A nanobody against a MoaD family protein

An arginine in a loop, its positively charged side chain able both to pair with acids and to pack against its neighbors, marked the site studied on a MoaD family protein from a Desulfobacteraceae bacterium. The site also included histidines, other basic residues and a hydrophobic patch on the strands. All structures and binding changes described here came from a computational model that assessed predicted interfaces, and none was measured.

Target sequence: MKIRVKGYLTVRKAMNGQASLEIEAEELTVTELLEMLCNRYGEDLRCMIFDPETQGQSQDIKILVNGRHFRHLPEGLDSRLKDGDEVSIFPLMAGG

Starting nanobody: EVQLVESGGGLVQPGGSLRLSCAASGFTFDDFGNAWFRQAPGKEREGVSGISPSGSSTYYADSVKGRFTISSDNAKNTVYLQMNSLRPEDTAVYYCAREANTNIDDLDEDDALYWGKGTLVTVSS

The predicted pose of the binder on its target:
Amino acid sequence: MKIRVKGYLTVRKAMNGQASLEIEAEELTVTELLEMLCNRYGEDLRCMIFDPETQGQSQDIKILVNGRHFRHLPEGLDSRLKDGDEVSIFPLMAGG
Amino acid sequence: EVQLVESGGGLVQPGGSLRLSCAASGFTFDDFGNAWFRQAPGKEREGVSGISPSGSSTYYADSVKGRFTISSDNAKNTVYLQMNSLRPEDTAVYYCAREANTNIDDLDEDDALYWGKGTLVTVSS
């Protein structure tokens, strides 16, 4: 199974400037993918993605799967990814 | 840095017209749709209209179909909302947003990435 990951703006910087990354795995949830990225790129990315107090997904970013917010998935962040899925990670900025 | 700035709001009589503009800077339009949302006093914010990154697909809420027209000028990084035949019910703060749903077959606030600060439209006799 191959998953494409895209980080944007400051998230891309925390991913060493890579615009796109391909992850190969047999079975992977959205949360497990996020943990793999944090383990690969270190604490700067982890602090963007996870709230250090709650250990839950940070309110300072949005995570999209195939262009839609993860809430549209049947099990949210616990949903399993499929071959060819694209996960995009955006920092929340300006406007509010 | 991404910045969205709305303009063109104001006070207009019922039946009148306004044209809203949303100028974007920092981040390009290449991968994102563009949308207008509005929030009337005491109501939740609702989707009004959206346009795909290429401009080839558009969406309109049923309440504005036939009266509002969305368009884009990608060379200027600007999106427009032409609002005709305005009604008092159209009174709201109008927000532009970058929309991640590039199919533009609905508008969901959760799929919006970046927001402007809004421009007030008041339709009153």

Residues were numbered sequentially along each chain, without an antibody numbering scheme. At the start, the binder's third complementarity-determining region (CDR3) supplied most of the interface. Its Asp106 and Asp111 formed salt bridges with the loop arginine, target Arg68, while its Asp108 and Asp110 paired with target Arg71. Binder Leu113, also in CDR3, and Phe32, in CDR1, lay against the patch around target Phe90. Each trial was built on the best design so far and compared with it.

1. Tyrosine in place of the binder's Asp106 was predicted to impair binding. The aspartate had formed a salt bridge with target Arg68, whereas the variant could not be placed on the target with confidence. A neutral aromatic ring cannot supply the charge of a carboxylate, so loss of the ion pair was a plausible cause. Asp106 was retained.

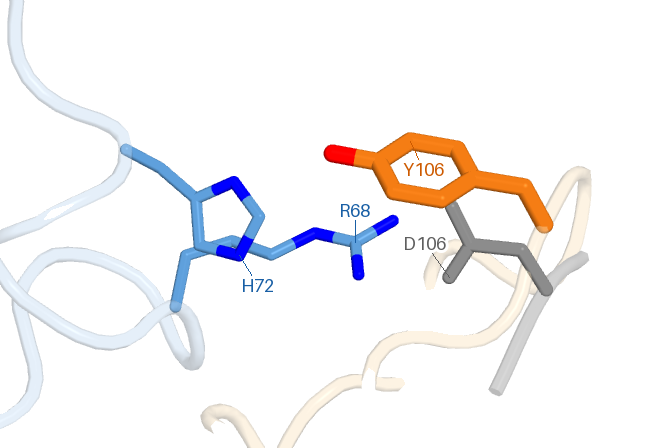
Tyrosine in place of Asp106, with the old side chain in gray, the new one in orange, and target Arg68 and His72 in blue. Each close-up shows one of several predicted models, with close polar atoms joined by dashes; the description keeps to bonds found in a majority of the models.

2. With tyrosine in place of Asp110 and proline in place of Tyr114, both in CDR3, the nanobody was less likely to bind, by the model. Asp110 had paired with target Arg71 and rested against His69, while Tyr114 had touched target Met93 and hydrogen-bonded to the backbone of Pro91. No reliable arrangement emerged for the variant. Proline removed the phenol and restricted the backbone, but its effect could not be separated from the change at 110, and neither was kept.

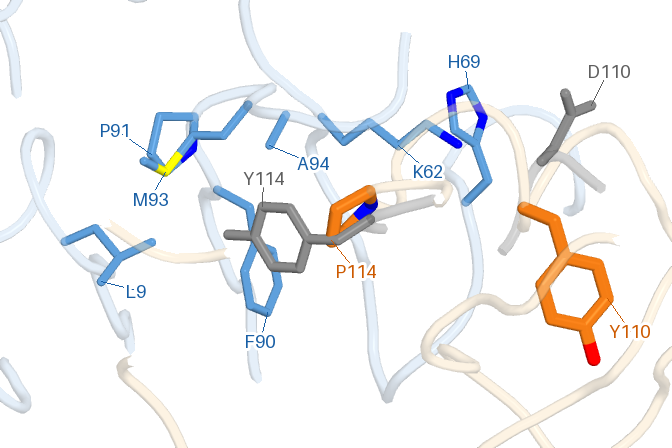
Tyrosine in place of Asp110 and proline in place of Tyr114, laid onto the earlier pose, with target Lys62, His69, Pro91 and Met93.

3. Leucine in place of Ala100, in CDR3, was predicted to be neutral. Alanine had only grazed target Leu64 and Gly67, and the longer leucine packed against Leu64 and Phe90. Binder Tyr114 also gained contact with target Phe90, but binder Asn101 lost its contact with target Arg68. Gains and losses may have canceled, and the starting design stood.

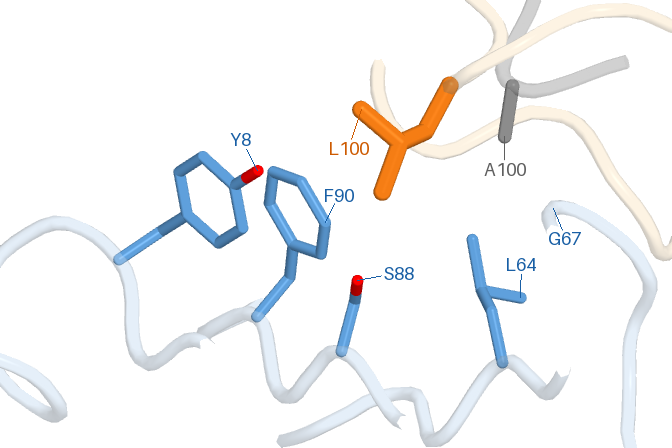
Leucine in place of Ala100, with target Tyr8, Leu64, Gly67 and Phe90.

4. Isoleucine in place of the binder's Asp110 was predicted to improve binding. The salt bridge to target Arg71 disappeared, but the residue kept its backbone hydrogen bond to Lys62, still lay against His69 and Arg71, and now reached His72. Framework Val2 of the binder also met target Met93. Histidine rings and the aliphatic stem of arginine offer surfaces for nonpolar packing, which may have been worth more here than the ion pair. This variant became the best design so far.

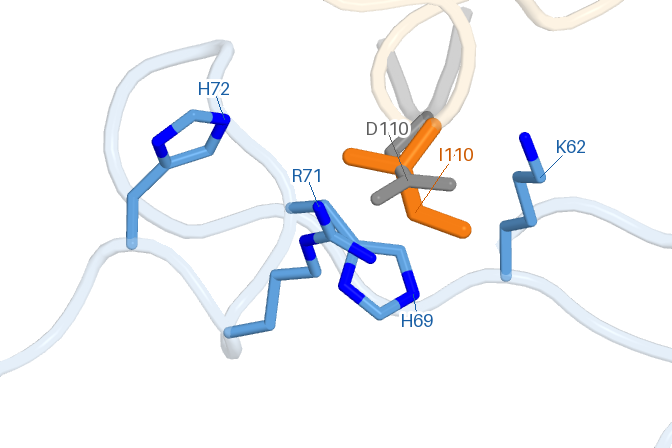
Isoleucine in place of Asp110, with target Lys62, His69, Arg71 and His72.

5. Isoleucine in place of the binder's Tyr114 was predicted to be strongly deleterious. The tyrosine had rested on target Met93, and without it the model found no convincing binding mode. In this design, the shorter, branched side chain may have been unable to stand in for the ring. The substitution was set aside.

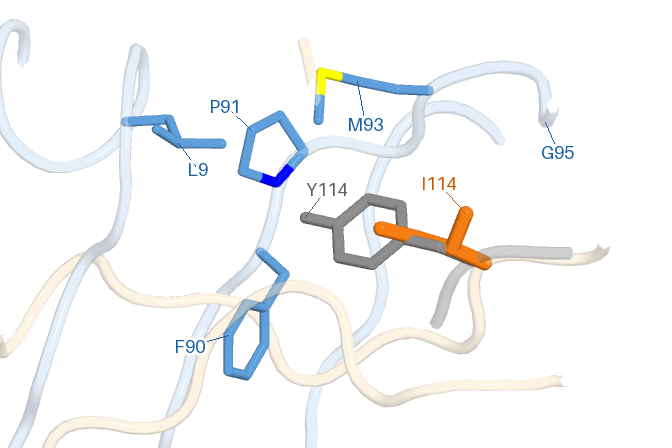
Isoleucine in place of Tyr114, laid onto the earlier pose, with target Leu9, Phe90, Pro91 and Met93.

6. Methionine in place of Phe27 in CDR1, together with glycine in place of Asn101 in CDR3, made binding less likely, by the model. Phe27 had no consistent target contact at this stage, and methionine reached target Leu9. Glycine, however, gave up the asparagine's packing against target Arg68 and merely brushed Gly67, while binder Val2 left target Met93. These losses, or a more flexible loop, may have outweighed the gain. Both substitutions were dropped.

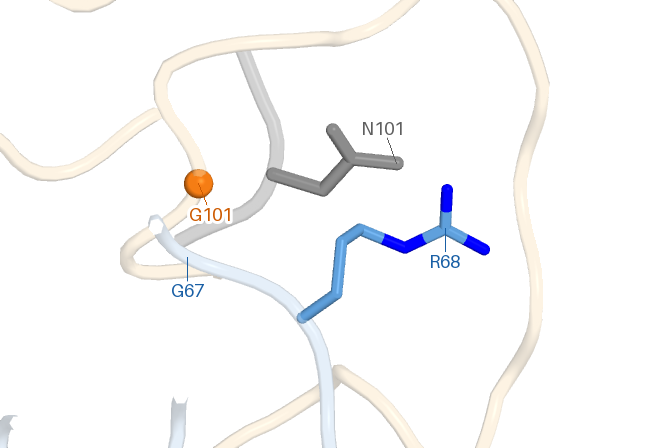
Glycine in place of Asn101, with target Gly67 and Arg68.

7. The binder next received isoleucine in place of Phe32 and glutamine in place of Leu113, a pair predicted to impair binding. Both original residues had touched target Phe90, and Leu113 had also covered Lys62 and Leu64. The variant's position was uncertain. Removing a ring and adding a polar amide probably suited this hydrophobic patch poorly, although the share of each was unknown. Neither was adopted.

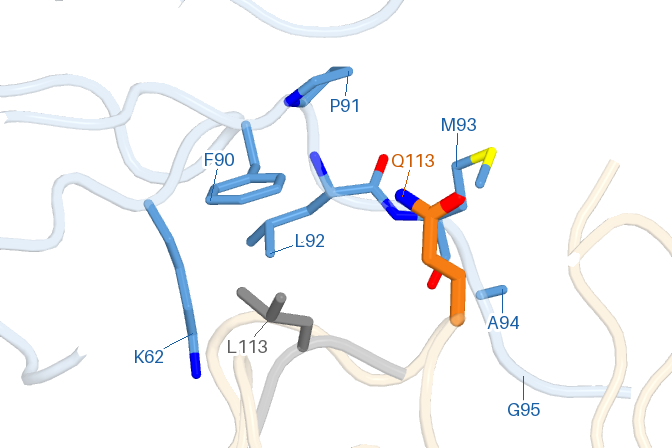
Glutamine in place of Leu113, laid onto the earlier pose, with target Lys62, Phe90, Pro91 and Met93.

8. Serine in place of Asp108 and valine in place of Ile110 were together predicted to be deleterious. In the best design so far, both of these CDR3 residues lay against target His72, and Ile110 also met His69 and Arg71. The new contacts could not be assigned reliably, but shortening both side chains may have left this surface less well covered. Asp108 and Ile110 stayed.

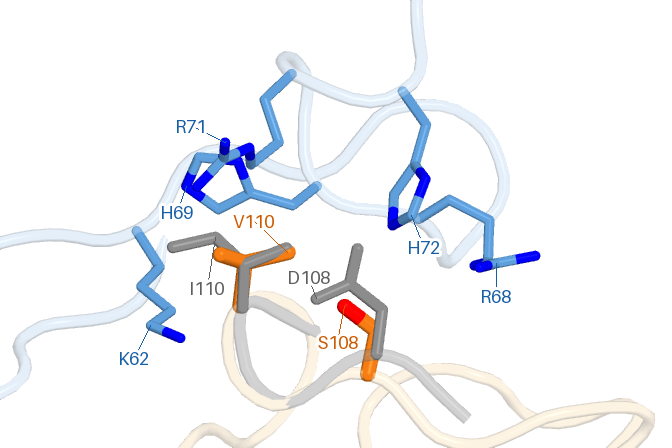
Serine in place of Asp108 and valine in place of Ile110, with target His69, Arg71 and His72.

9. A nanobody with glycine in place of Phe32 and tyrosine in place of Asn101 was less likely to bind, by the model. Phe32 had packed against target Phe90, and Asn101 against target Arg68. No trustworthy complex was obtained, so either the gap left by glycine or the bulk of tyrosine could have been responsible. The pair was discarded.

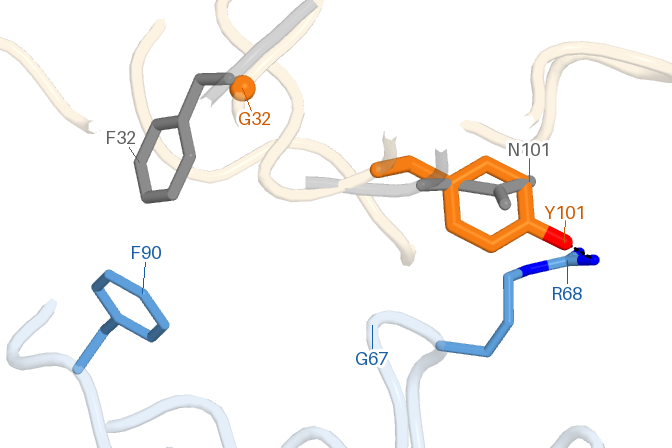
Glycine in place of Phe32 and tyrosine in place of Asn101, with target Gly67, Arg68 and Phe90.

10. Phenylalanine in place of the binder's Ile110 left predicted binding about the same. The backbone hydrogen bond to target Lys62 and the packing against His69 and Arg71 persisted. Contact with His72 was lost, as was that of binder Leu113 with target Lys62. The position seemed to accept either an aliphatic or an aromatic hydrophobic group, and isoleucine was kept.

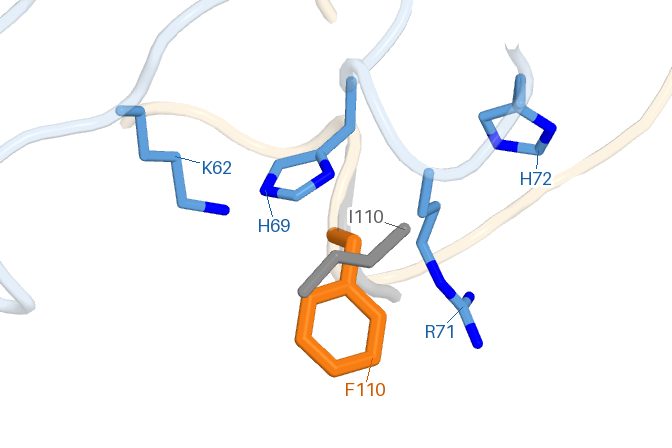
Phenylalanine in place of Ile110, with target Lys62, His69, Arg71 and His72.

11. Serine in place of Asp106 and proline in place of Ala112, both in CDR3, were predicted to impair binding severely. Asp106 had paired with target Arg68, and Ala112 had made a backbone hydrogen bond to target Lys62. The model could not settle on a placement for the variant. Serine lacks the charge, and proline constrains the main chain and has no amide hydrogen, so either could have done harm. Neither went forward.

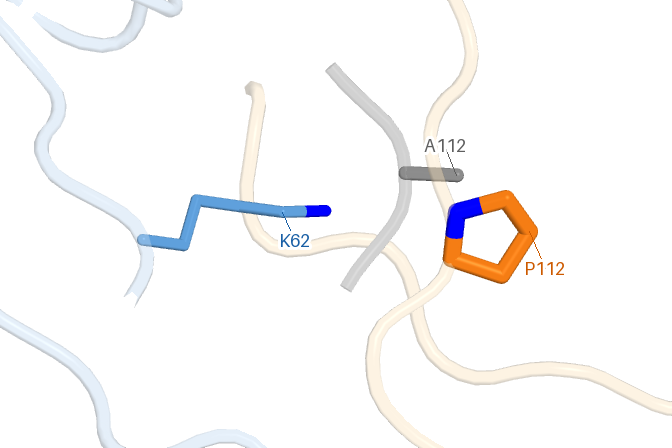
Proline in place of Ala112, with target Lys62.

12. Arginine in place of Asn101 and phenylalanine in place of Ala112 made the nanobody much more likely to bind, by the model. Arg101 packed against target Gly67 as well as Arg68, despite bringing like charges close together. Phe112 preserved the backbone hydrogen bond to target Lys62, and binder Phe27 gained contact with target Tyr8. These modest changes did not explain the size of the gain, and neither substitution could be credited alone. Both were carried forward.

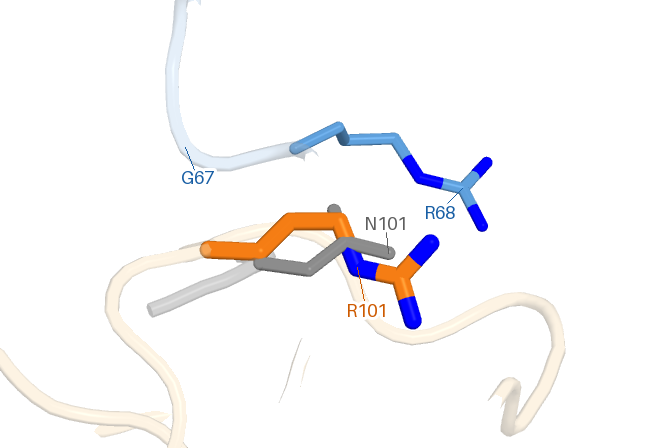
Arginine in place of Asn101, with target Gly67 and Arg68.

13. Glutamine in place of the binder's Asp106 was predicted to be highly deleterious. The salt bridge with target Arg68 gave way to a glancing contact, and binder Asp108 lost its hydrogen bond to target His72. Since a polar amide had now fallen short as well as tyrosine, the negative charge appeared to be what mattered. The aspartate remained.

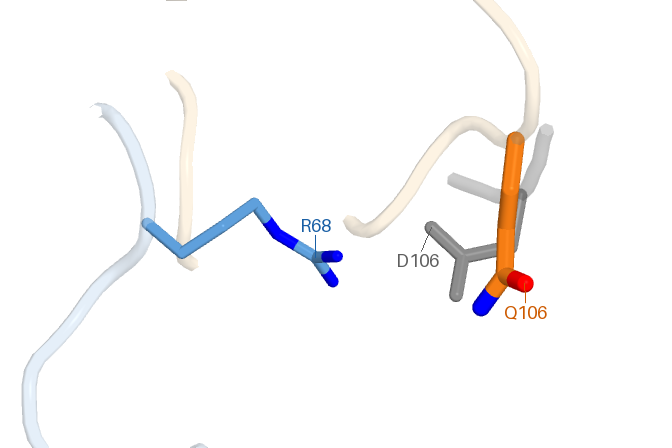
Glutamine in place of Asp106, with target Arg68.

14. Leucine in place of Ala100, combined with isoleucine in place of Tyr114, was predicted to be beneficial. Binder position 100 exchanged contact with target Phe90 for contact with Tyr8. Ile114 stayed against Phe90 but lacked the tyrosine's hydrogen bond to the backbone of target Pro91. Binder Val2 met target Leu9, while binder Phe27 left target Tyr8. Singly, in earlier designs, the leucine had been neutral and the isoleucine strongly deleterious in the model, so their value apparently depended on each other or on the substitutions adopted since. Both entered the best design so far.

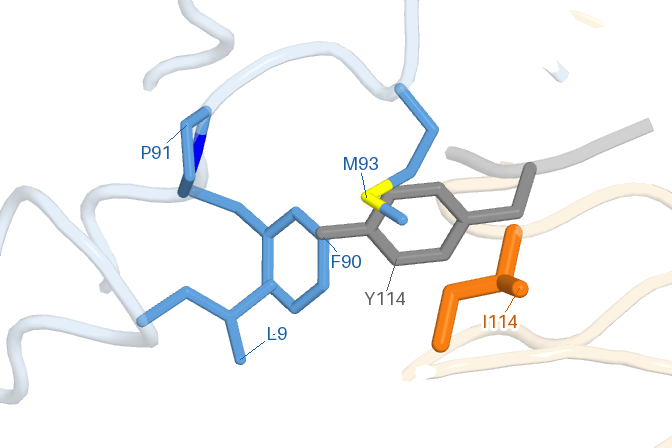
Isoleucine in place of Tyr114, with target Leu9, Phe90, Pro91 and Met93.

15. With tyrosine in place of Phe32 and glycine in place of Leu113, the nanobody was far less likely to bind, by the model. Phe32 had lain against target Tyr8 and Phe90, and Leu113 against target Lys62, Leu64 and Phe90. The variant had no well-defined binding mode. Deleting the leucine side chain probably uncovered the patch, though the added hydroxyl at 32 may also have cost something. Neither was kept.

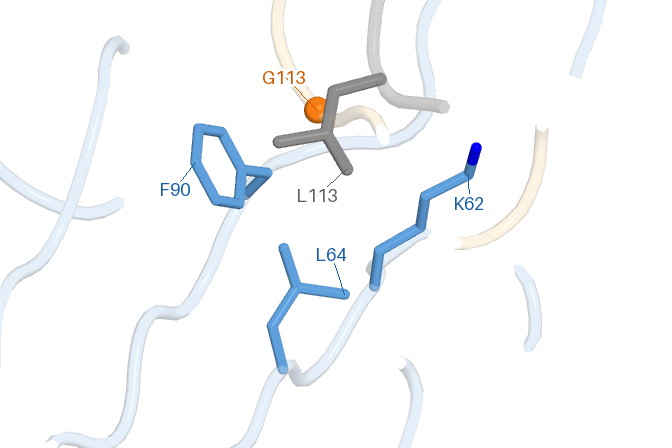
Glycine in place of Leu113, with target Lys62, Leu64 and Phe90.

16. Tyrosine in place of Leu100 and asparagine in place of Asp108, both in CDR3, were predicted to impair binding greatly. Leu100 had touched target Tyr8, while Asp108 had formed a salt bridge with target Arg71 and a hydrogen bond with His72. The resulting complex was too uncertain to interpret. Crowding by the ring and loss of the charge were both possible causes, and the pair was dropped.

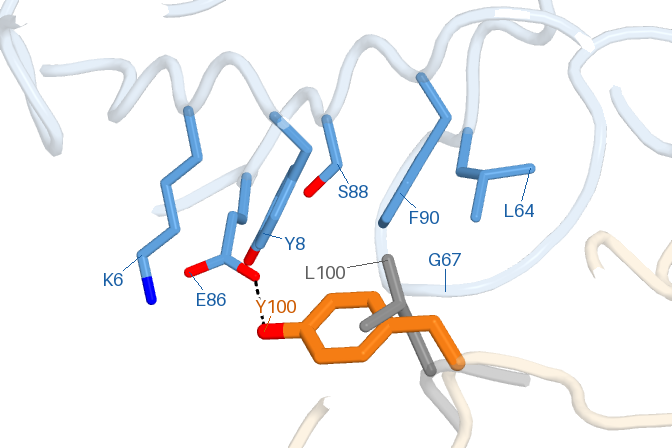
Tyrosine in place of Leu100, with target Lys6, Tyr8, Leu64, Ser88 and Phe90.

17. Leucine in place of the binder's Phe112 was predicted to be strongly deleterious. Phe112's only clear contact had been its backbone hydrogen bond to target Lys62, which leucine could in principle also make, yet the variant could not be positioned reliably. The contacts did not explain this. The ring may have supported the shape of CDR3 in this design, and it was retained.

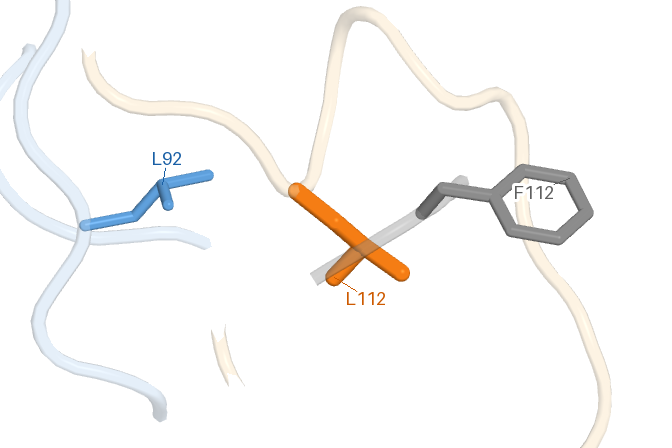
Leucine in place of Phe112, with target Leu92.

The best design overall came from trial 14 and carried Leu100, Arg101, Ile110, Phe112 and Ile114. By the model, it was far more likely to bind than the starting nanobody, although its interface was predicted with only moderate confidence.

Final nanobody: EVQLVESGGGLVQPGGSLRLSCAASGFTFDDFGNAWFRQAPGKEREGVSGISPSGSSTYYADSVKGRFTISSDNAKNTVYLQMNSLRPEDTAVYYCARELRTNIDDLDEIDFLIWGKGTLVTVSS

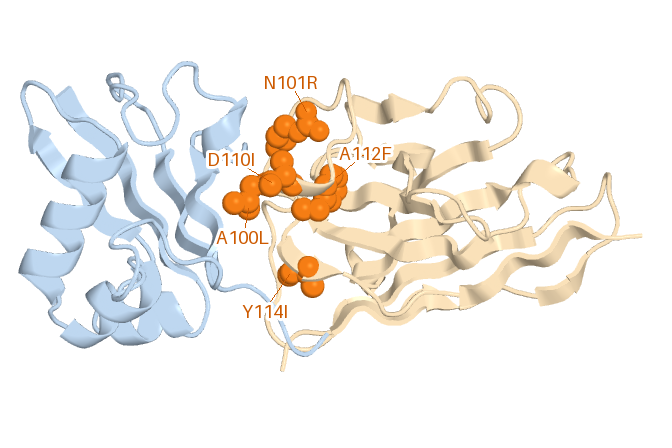
The final complex, with the target in pale blue, the binder in pale orange, and the side chains that differ from the start as orange spheres.

The predictions favored a binder that met the target's basic residues with acids at selected positions. The clearest case was Asp106 opposite target Arg68. Binder Asp108, Asp111 and Asp31 also formed salt bridges, with target Arg71, Arg68 and Lys6 respectively, but none was tested alone. At binder position 110, against target His69 and Arg71, a sizable hydrophobic side chain was preferred to aspartate.

Over target Tyr8, Leu64 and Phe90, the predictions favored nonpolar cover from binder Phe32 and Leu113, with Leu100 and Ile114 showing a benefit only when introduced together in a later design. They also favored Arg101 paired with Phe112, and the backbone hydrogen bonds from positions 110 and 112 to target Lys62 persisted in every adopted design. The changes to avoid, by the model, were a neutral residue at 106, leucine at 112 and, on the weaker evidence of paired substitutions, glycine or proline at contact positions and a polar side chain at 113.